Biochemist: The starting design is a 75-residue minibinder against a GyrI-like domain-containing protein from Erysipelotrichaceae. How does it sit?

Target: MESWIDAKKAFTVIGYGMDIPYDQCNAVCPEFWKDFSRRKNPLQLKGMFGVCMMHEDHMHYMIADVYLPWMKLDDELEAAEIPSSDWVIFPVHGALPDSLQKVNSEVWNSWVPAHQKDLPTNGSLMLEMYMPPVEDMSQYYCELWLPLQKK

Starting binder: MILYEENGITIEQDEKGEISISLDDETKEALPDEREEIGEEIKSALRERNISLSQVQQGAIYNNNFSEELAELLQ

Backbone model:
């Protein structure tokens, strides 16, 4: 499968988060995005990142944008630090959610195990990087970003 | 695609939709003395086009062009 490596400086994201049991991610994430679209959203966040933070028995998932230092947090907003890292990046082509779910499955079931020796990933974090929507979603493009373990 | 190009300031959108901002050399040299004026021109152009500052920073991260100077300019 296609992938490349790119180094990114650390940055902070801000958004709305929830804990999702691993066996419910495909069912709950679409509903969380619908909930996001109905929120007051005083910062007018666009949801340009889906942030997947892996724990032993659940994922903490955020719908987030890049944080700017003058943004004010409230009780519903949370922030997370994204580390400086080398990232392996996987392109995703096609209409959501099927395109992203297919690439995600191939990454975790095939790519990650196959590269455990030469390109070991940090298994605790993954980013879904969304582009703006397009008129024909069959032509949509987005990316999955996995941080590599530090050398 | 060029979205804005005046006074040595260029705002572009690439084929994937990411936003980038660049200043020509003359405008960069003027920046210490004209920071507030240049910053306000950029922010005004972004507002007219419904582009958020967070979206600009995402494009900078995506393209490895992130600059603290640009971030400070857009405060």
């Amino acid at each position: 499968m296609e992938s490349w490596i790119d180094a990114k400086k650390a940055f902070t994201v801000i958004g709305y988060g929830m804990d999702i049991p691993y066996d419910q991610c495909n069912a709950v994430c679409p509903e969380f995005w619908k909930d996001f679209s109905r929120r007051k959203n005083p910062l007018q966040l666009k949801g340009m990142f889906g942030v997947c933070m892996m724990h032993e028995d659940h994922m903490h998932y955020m719908i987030a944008d890049v944080y700017l230092p003058w943004m004010k947090l409230d009780d519903e907003l949370e922030a997370a630090e994204i580390p400086s890292s080398d990232w392996v990046i996987f392109p995703v082509h096609g209409a959501l959610p099927d395109s992203l779910q297919k690439v995600n499955s191939e990454v975790w079931n095939s790519w990650v195990p196959a590269h455990q020796k030469d390109l070991p990933t940090n298994g605790s974090l993954m980013l879904e990087m969304y582009m703006p929507p397009v008129e024909d979603m069959s032509q949509y493009y987005c990316e999955l970003w996995l941080p590599l373990q530090k050398k | 695609m060029i979205l804005y190009e005046e006074n040595g300031i260029t705002i572009e959108q690439d084929e994937k939709g990411e936003i980038s901002i660049s200043l020509d050399d003359e405008t960069k040299e003027a920046l210490p003395d004209e920071r507030e004026e240049i910053g306000e021109e950029i922010k005004s152009a972004l507002r007219e086009r419904n582009i958020s500052l967070s979206q600009v920073q995402q494009g900078a991260i995506y393209n490895n062009n992130f600059s603290e100077e640009l971030a400070e300019l857009l405060q």

Structural biologist: Every structure and every verdict on binding here is computed rather than measured. The binder's second helix lies across the target's strands, with Ser54 at target Asp65, Gln57 at Val66 and Leu68, Gln58 at Met48 and Phe49, Ile61 at Phe11, and Tyr62 at Glu143 and Trp145. Each round is compared with the baseline, the best design so far.

Biochemist: Binder Glu18, in the third strand, touches target Met131. Say we put aspartate in its place. Gain, loss, or no real change?

Structural biologist: A predicted loss, so Glu18 stays. The variant cannot be placed reliably on the target, so it is only a guess that the shorter side chain fails to reach Met131.

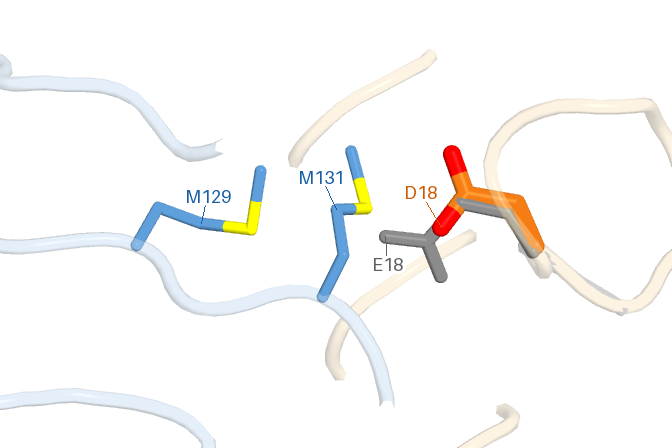
Aspartate (orange) in place of Glu18 (gray), overlaid on the earlier pose, with target Met129 and Met131 in blue. In every panel, a dashed line is a polar contact in that particular model; the text goes by what most predictions agree on, which may be fewer bonds.

Biochemist: In the binder's loops, Lys16 touches target Met131 and Tyr141, and Gln75 touches target Trp70. With valine in place of Lys16 and methionine in place of Gln75, should it keep, gain or lose binding?

Structural biologist: It is predicted to keep it, and the baseline stands. Both replacements meet the same partners, suggesting that neither contact needs a polar side chain.

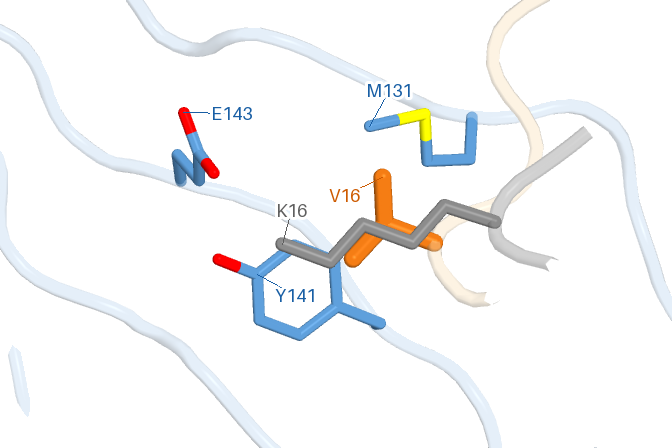
Valine in place of Lys16, with target Met131, Tyr141 and Glu143.

Biochemist: Binder Ser54 rests against target Asp65 and hydrogen-bonds to the Val66 backbone. Is binding enhanced by tyrosine in place of Ser54, together with valine in place of Lys16?

Structural biologist: No, predicted binding is diminished, and no dependable pose emerges. Valine was tolerated in the previous pairing, so I suspect the ring is too bulky for serine's spot. Neither mutation is kept.

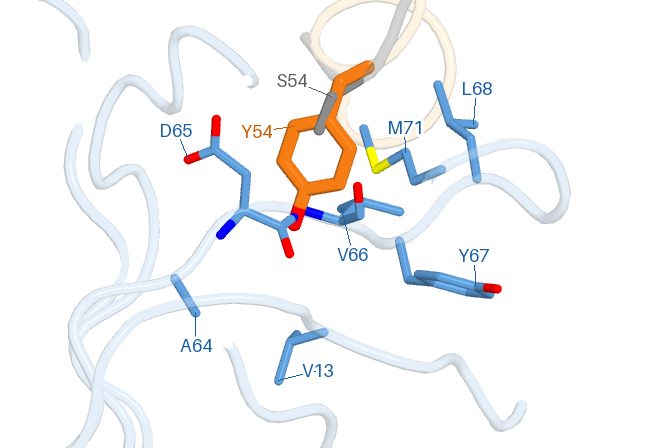
Tyrosine in place of Ser54, overlaid on the earlier pose, near target Asp65, Val66 and Tyr67.

Biochemist: Binder Tyr62 touches target Met129, Met131 and Trp145 and hydrogen-bonds to Glu143. Hypothetically, would arginine in place of both Tyr62 and Gln75, the neighbour of target Trp70, make binding worse or better?

Structural biologist: Far better, by prediction, and both enter the baseline. Arg62 forms a salt bridge with target Glu143 while still touching Met129 and Trp145, and Arg75 stays against Trp70. Binder Ser54 shifts its hydrogen bond to target Asp65. The new charge pair is a plausible cause, though the mutations came together and neither can take sole credit.

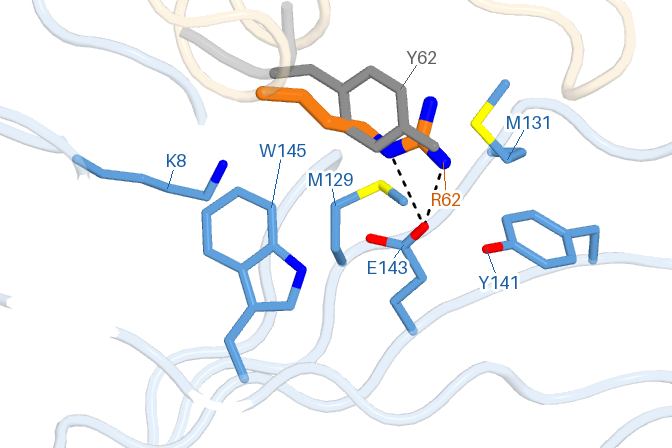
Arginine in place of Tyr62, with target Met129, Glu143 and Trp145.

Biochemist: Binder Ala71, in the third helix, meets target Leu68 and Trp70. Is glutamate in its place something I'd regret ordering?

Structural biologist: Not really; predicted binding is about the same, and Ala71 stays. Glutamate touches target Pro69 and Trp70 but finds no charged partner, which may be why it adds nothing.

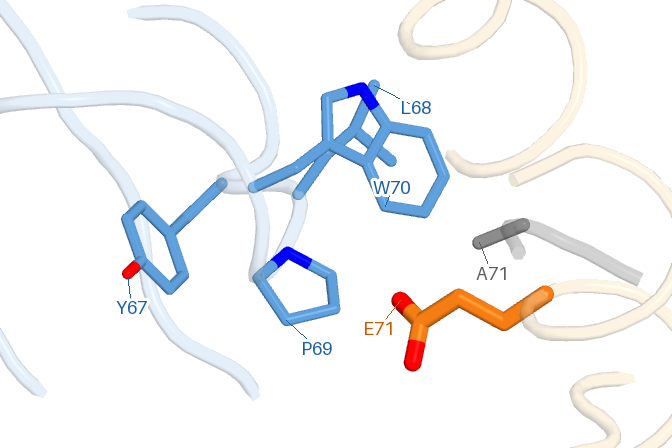
Glutamate in place of Ala71, with target Leu68, Pro69 and Trp70.

Biochemist: Binder Gln57 lies against target Val66 and Leu68. Say whether phenylalanine in its place hurts or helps.

Structural biologist: It helps greatly in the prediction, and Phe57 joins the baseline. The ring meets the same residues, whose nonpolar side chains probably suit it much better than they suit an amide. Hydrogen bonds also appear elsewhere, including from binder Arg62 to the target's Met129 backbone.

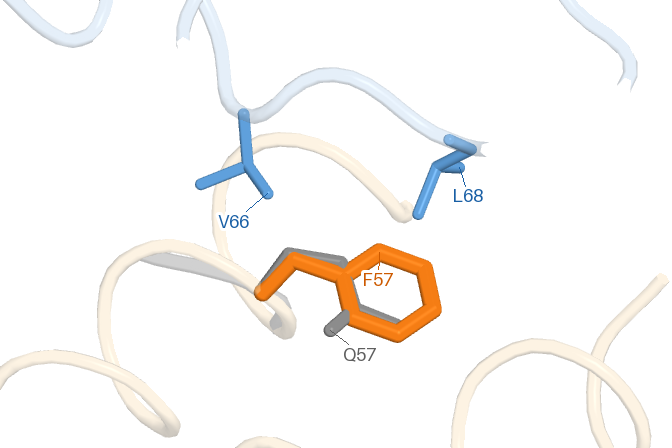
Phenylalanine in place of Gln57, with target Val66 and Leu68.

Biochemist: Next door, binder Gln58 hydrogen-bonds to the backbones of target Met48 and Tyr130, nestling against Met48, Phe49 and Met129. Say we put phenylalanine in its place. Gain, loss, or no real change?

Structural biologist: No real change is predicted, so Gln58 remains. The ring gives up the hydrogen bonds but extends its packing to target Tyr130 and Met131, and those effects may cancel.

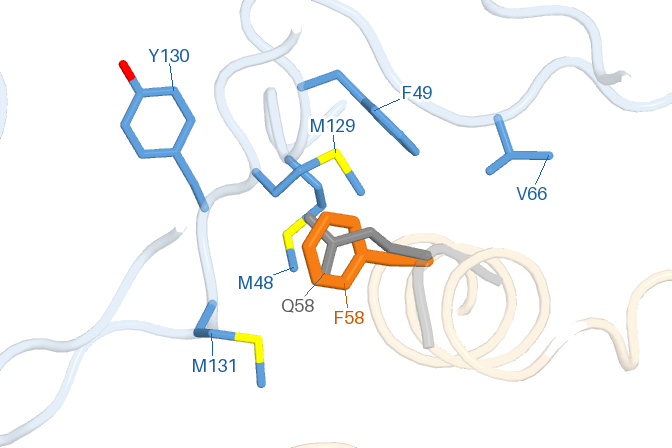
Phenylalanine in place of Gln58, with target Met48, Phe49 and Tyr130.

Biochemist: Asn64, in a binder loop, touches target Lys8 and hydrogen-bonds to the backbones of Ala7 and Lys9. Is tyrosine in its place expected to keep, gain or lose binding?

Structural biologist: It is expected to lose a great deal, and is dropped. Tyrosine lies along the same residues without those hydrogen bonds, suggesting that this stretch of backbone prefers a compact polar partner.

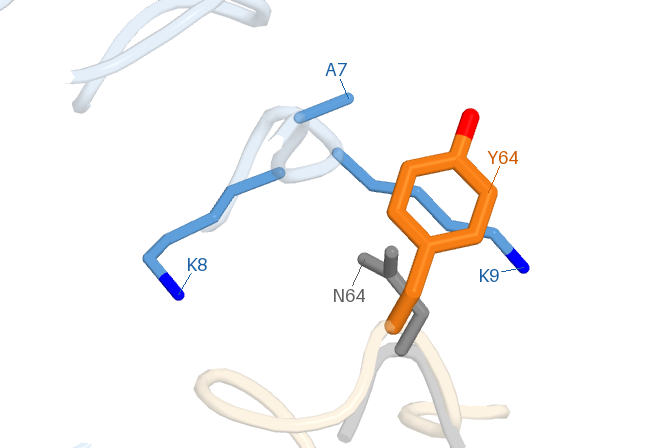
Tyrosine in place of Asn64, with target Ala7, Lys8 and Lys9.

Biochemist: Binder Ile61 leans on target Phe11. Is binding enhanced by alanine in place of Ile61?

Structural biologist: No, it is computed to be diminished, so isoleucine stays. Alanine still touches Phe11, but a methyl group presumably covers less of the ring than a branched hydrocarbon does.

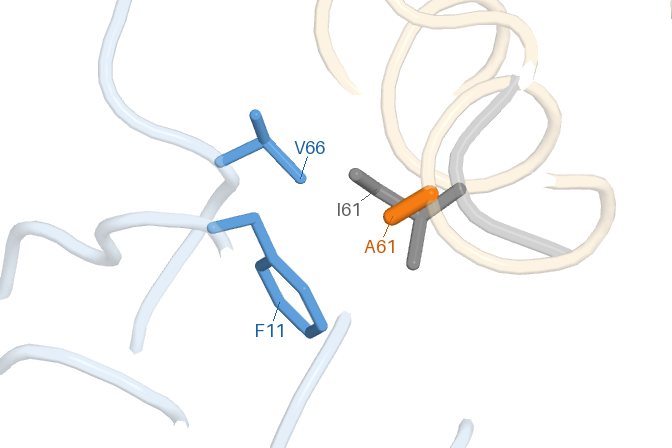
Alanine in place of Ile61, with target Phe11 and Val66.

Biochemist: Back to binder Gln58 and its bonds to the target backbone. Would tyrosine in its place make binding worse or better?

Structural biologist: Far worse, as modelled, and it is set aside. Tyrosine touches what phenylalanine did and hydrogen-bonds to the backbones of target Met129 and Tyr130, so the contacts don't explain the drop. Perhaps fitting the extra hydroxyl causes strain.

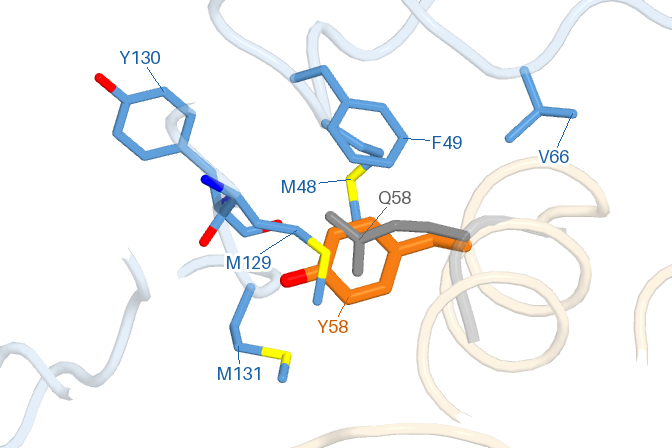
Tyrosine in place of Gln58, with target Met48, Met129 and Tyr130.

Biochemist: At that same site, by target Met48 and Phe49, would I regret ordering tryptophan in place of Gln58?

Structural biologist: Probably; predicted binding gets worse, and the baseline holds. Tryptophan preserves the hydrogen bonds to target Met48 and Tyr130 and reaches Met131, so its bulk may be the cost. Binder Arg62 loses its bond to target Met129, but that also happens with the tolerated phenylalanine.

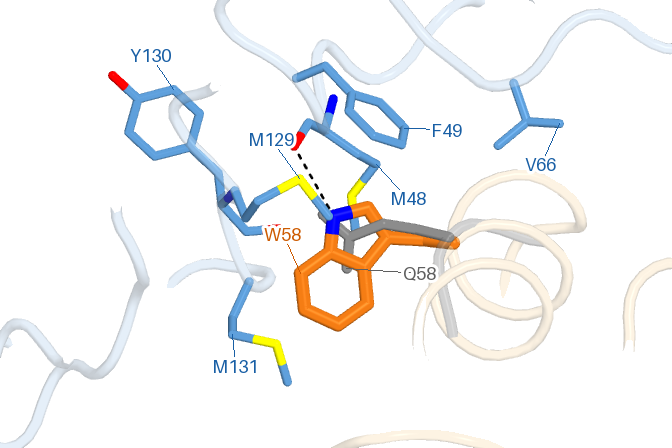
Tryptophan in place of Gln58, with target Met48, Tyr130 and Met131.

Biochemist: Binder Asn63, at the end of the second helix, only grazes target Lys8. Does leucine in its place hurt or help?

Structural biologist: It hurts predicted binding and is not kept. Leucine has no lasting contact with the target, while binder Gln58 and Arg62 lose hydrogen bonds to target Met48 and Met129, respectively. The effect may be indirect, through the shape of the helix end.

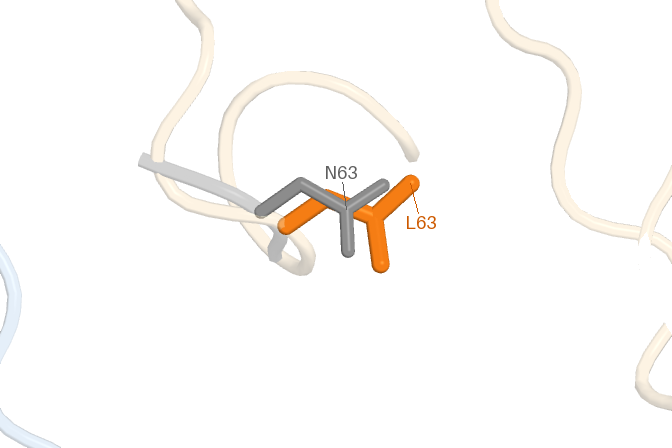
Leucine in place of Asn63, with no target residue near enough to draw.

Biochemist: The binder's loop residue Phe66 touches target Val66 and Leu68. Say we combine isoleucine in place of Phe66 with tyrosine in place of the backbone-bonding Gln58. Gain, loss, or no real change?

Structural biologist: A large predicted loss, and neither is carried forward. There is no trustworthy pose to read contacts from. Tyr58 alone is already very unfavorable, so isoleucine's share is unknown.

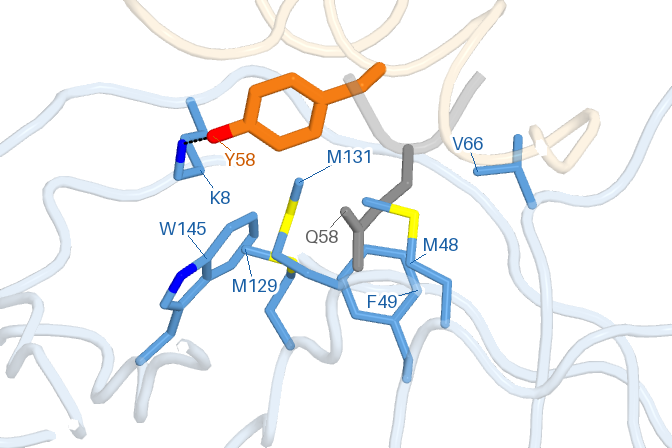
Tyrosine in place of Gln58, with target Met48, Phe49 and Met129.

Biochemist: In the current baseline, binder Glu18 just brushes target Met131. Should phenylalanine in its place keep, gain or lose binding?

Structural biologist: It is predicted to gain, and Phe18 enters the baseline. The ring settles against target Met131 and Glu143. It probably suits methionine better, and removing a negative charge near Glu143 may help too. Aspartate, by contrast, kept the charge and shortened the reach.

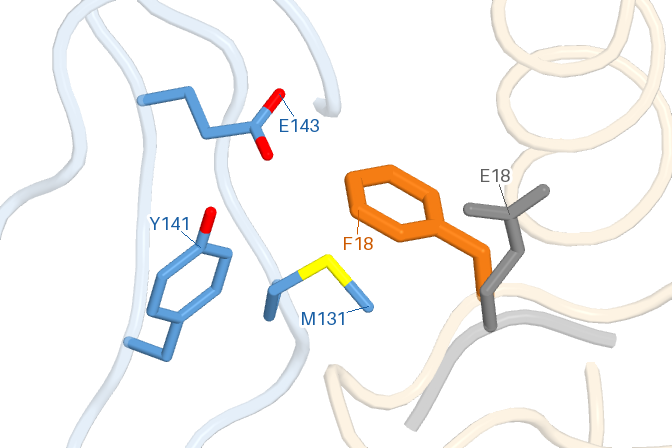
Phenylalanine in place of Glu18, with target Met131, Tyr141 and Glu143.

Biochemist: Binder Asn64 now hydrogen-bonds to the backbone of target Ala7. On this baseline, is binding enhanced by tyrosine in place of Asn64?

Structural biologist: No, it is diminished in the prediction, and Asn64 stays. Tyrosine again trades hydrogen bonding for contact with target Ala7, Lys8 and Lys9, apparently a poor exchange. Binder Phe66 also loses touch with target Val66 and Leu68.

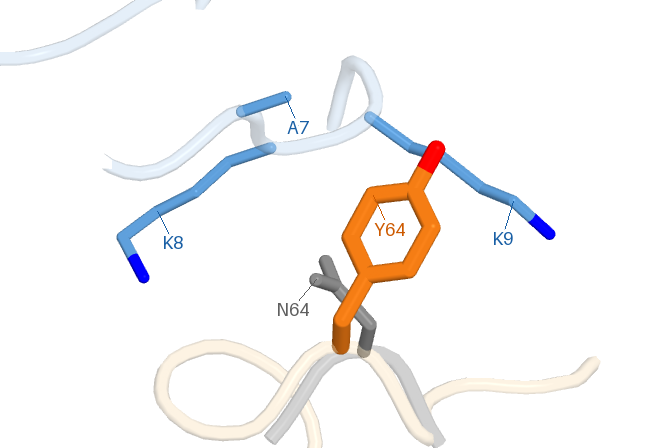
Tyrosine in place of Asn64, beside target Ala7, Lys8 and Lys9.

Biochemist: Binder Gln58 still bonds to target Met48 and Tyr130. With Phe18 present, would tryptophan in place of Gln58 be worse or better?

Structural biologist: Far worse for computed binding, so glutamine remains. This time the ring reaches target Met131 and Pro132 but loses Phe49 and the backbone hydrogen bonds, consistent with a side chain too large to seat well.

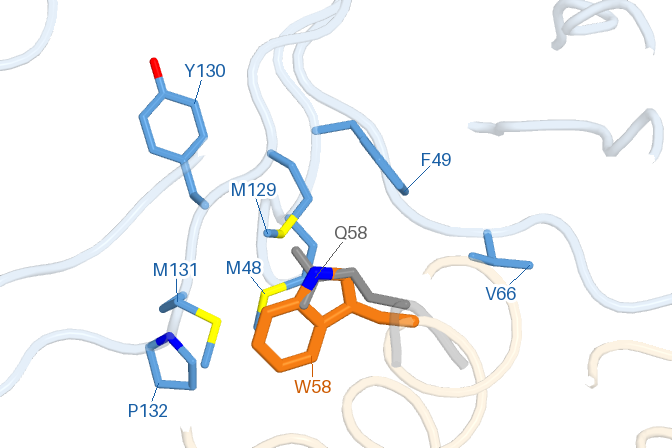
Tryptophan in place of Gln58, with target Met48, Phe49 and Pro132.

Biochemist: Binder Lys16 now touches only target Tyr141. Would I regret ordering asparagine in its place?

Structural biologist: Not really; expected binding is essentially unchanged, and Lys16 stays. Asparagine also meets Tyr141, so lysine's charge and length seem dispensable.

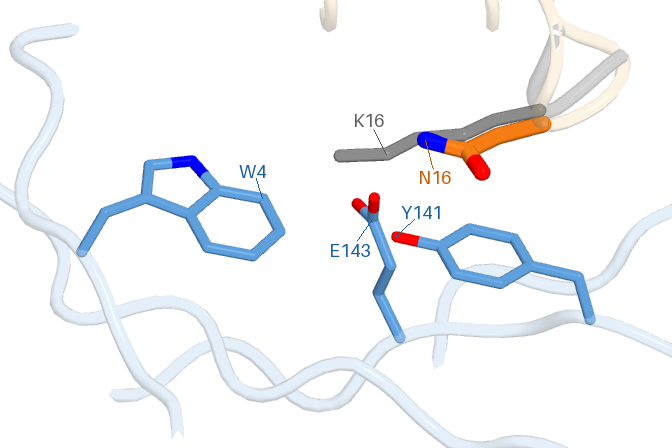
Asparagine in place of Lys16, with target Trp4, Tyr141 and Glu143.

Biochemist: Binder Phe66 rests against target Val66 and Leu68. Say whether tyrosine in its place hurts or helps.

Structural biologist: Neither, by prediction, so the baseline stands. Tyrosine merely skims target Tyr67, Leu68 and Pro69, suggesting that close packing from this loop position is not essential.

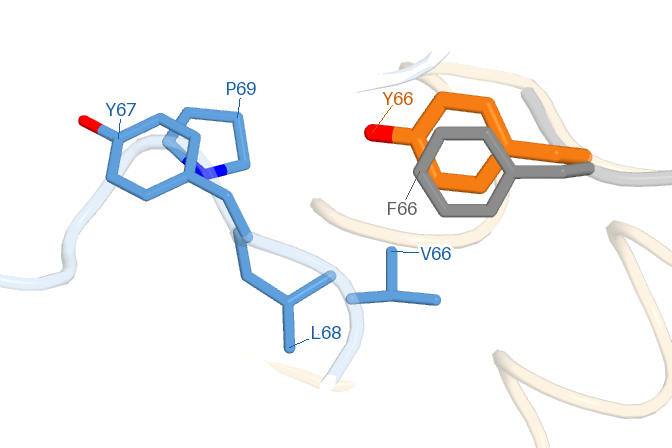
Tyrosine in place of binder Phe66, with target Val66, Tyr67, Leu68 and Pro69.

Biochemist: Say we put asparagine in place of both Lys16 and Arg75, which touch target Tyr141 and Trp70, respectively. Gain, loss, or no real change?

Structural biologist: No real change is predicted, and neither is adopted. Both contacts persist. Since Arg75 seems replaceable, Arg62 is the likelier source of their earlier joint gain.

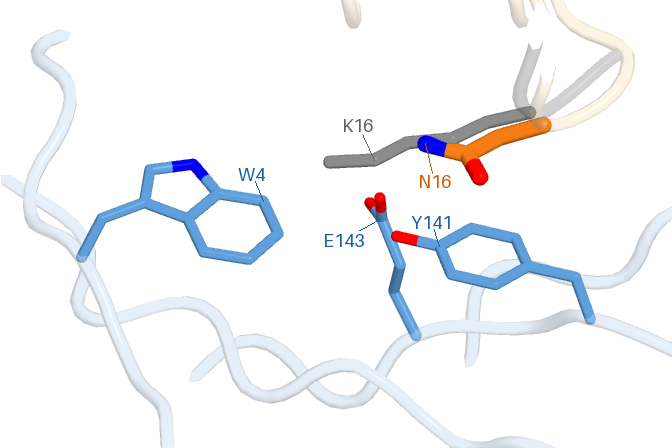
Asparagine in place of Lys16, near target Trp4, Tyr141 and Glu143.

Biochemist: Which design ranks best overall?

Structural biologist: The one with phenylalanine in place of Glu18 and Gln57, and arginine in place of Tyr62 and Gln75. It is predicted to bind far better than the start, with a confidently modelled interface.

Final binder: MILYEENGITIEQDEKGFISISLDDETKEALPDEREEIGEEIKSALRERNISLSQVFQGAIRNNNFSEELAELLR

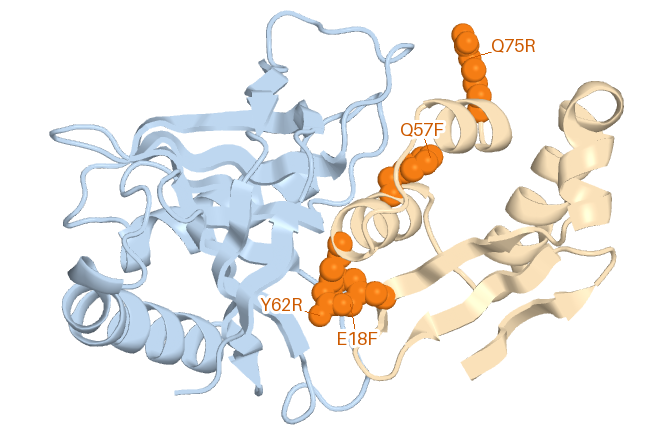
The whole final complex, with the target pale blue, the binder pale orange and the side chains that differ from the start as orange spheres.

Biochemist: So what does this target want from a binder?

Structural biologist: The predictions favor an interface carried by the second helix, with phenylalanine at binder position 57 against target Val66 and Leu68, a substantial hydrophobic side chain at 61 against Phe11, and probably arginine at 62 to pair with Glu143. From the third strand, phenylalanine at 18 adds cover over target Met131.

Where the target offers backbone, they favor the amides of binder Gln58 and Asn64, although phenylalanine is tolerated at 58. Binder positions 16, 71 and 75 accept the replacements tried, and 66 accepts tyrosine. They argue against tyrosine or tryptophan at 58, tyrosine at 64, alanine at 61, aspartate at 18, leucine at 63 and, less certainly, a bulky ring at 54.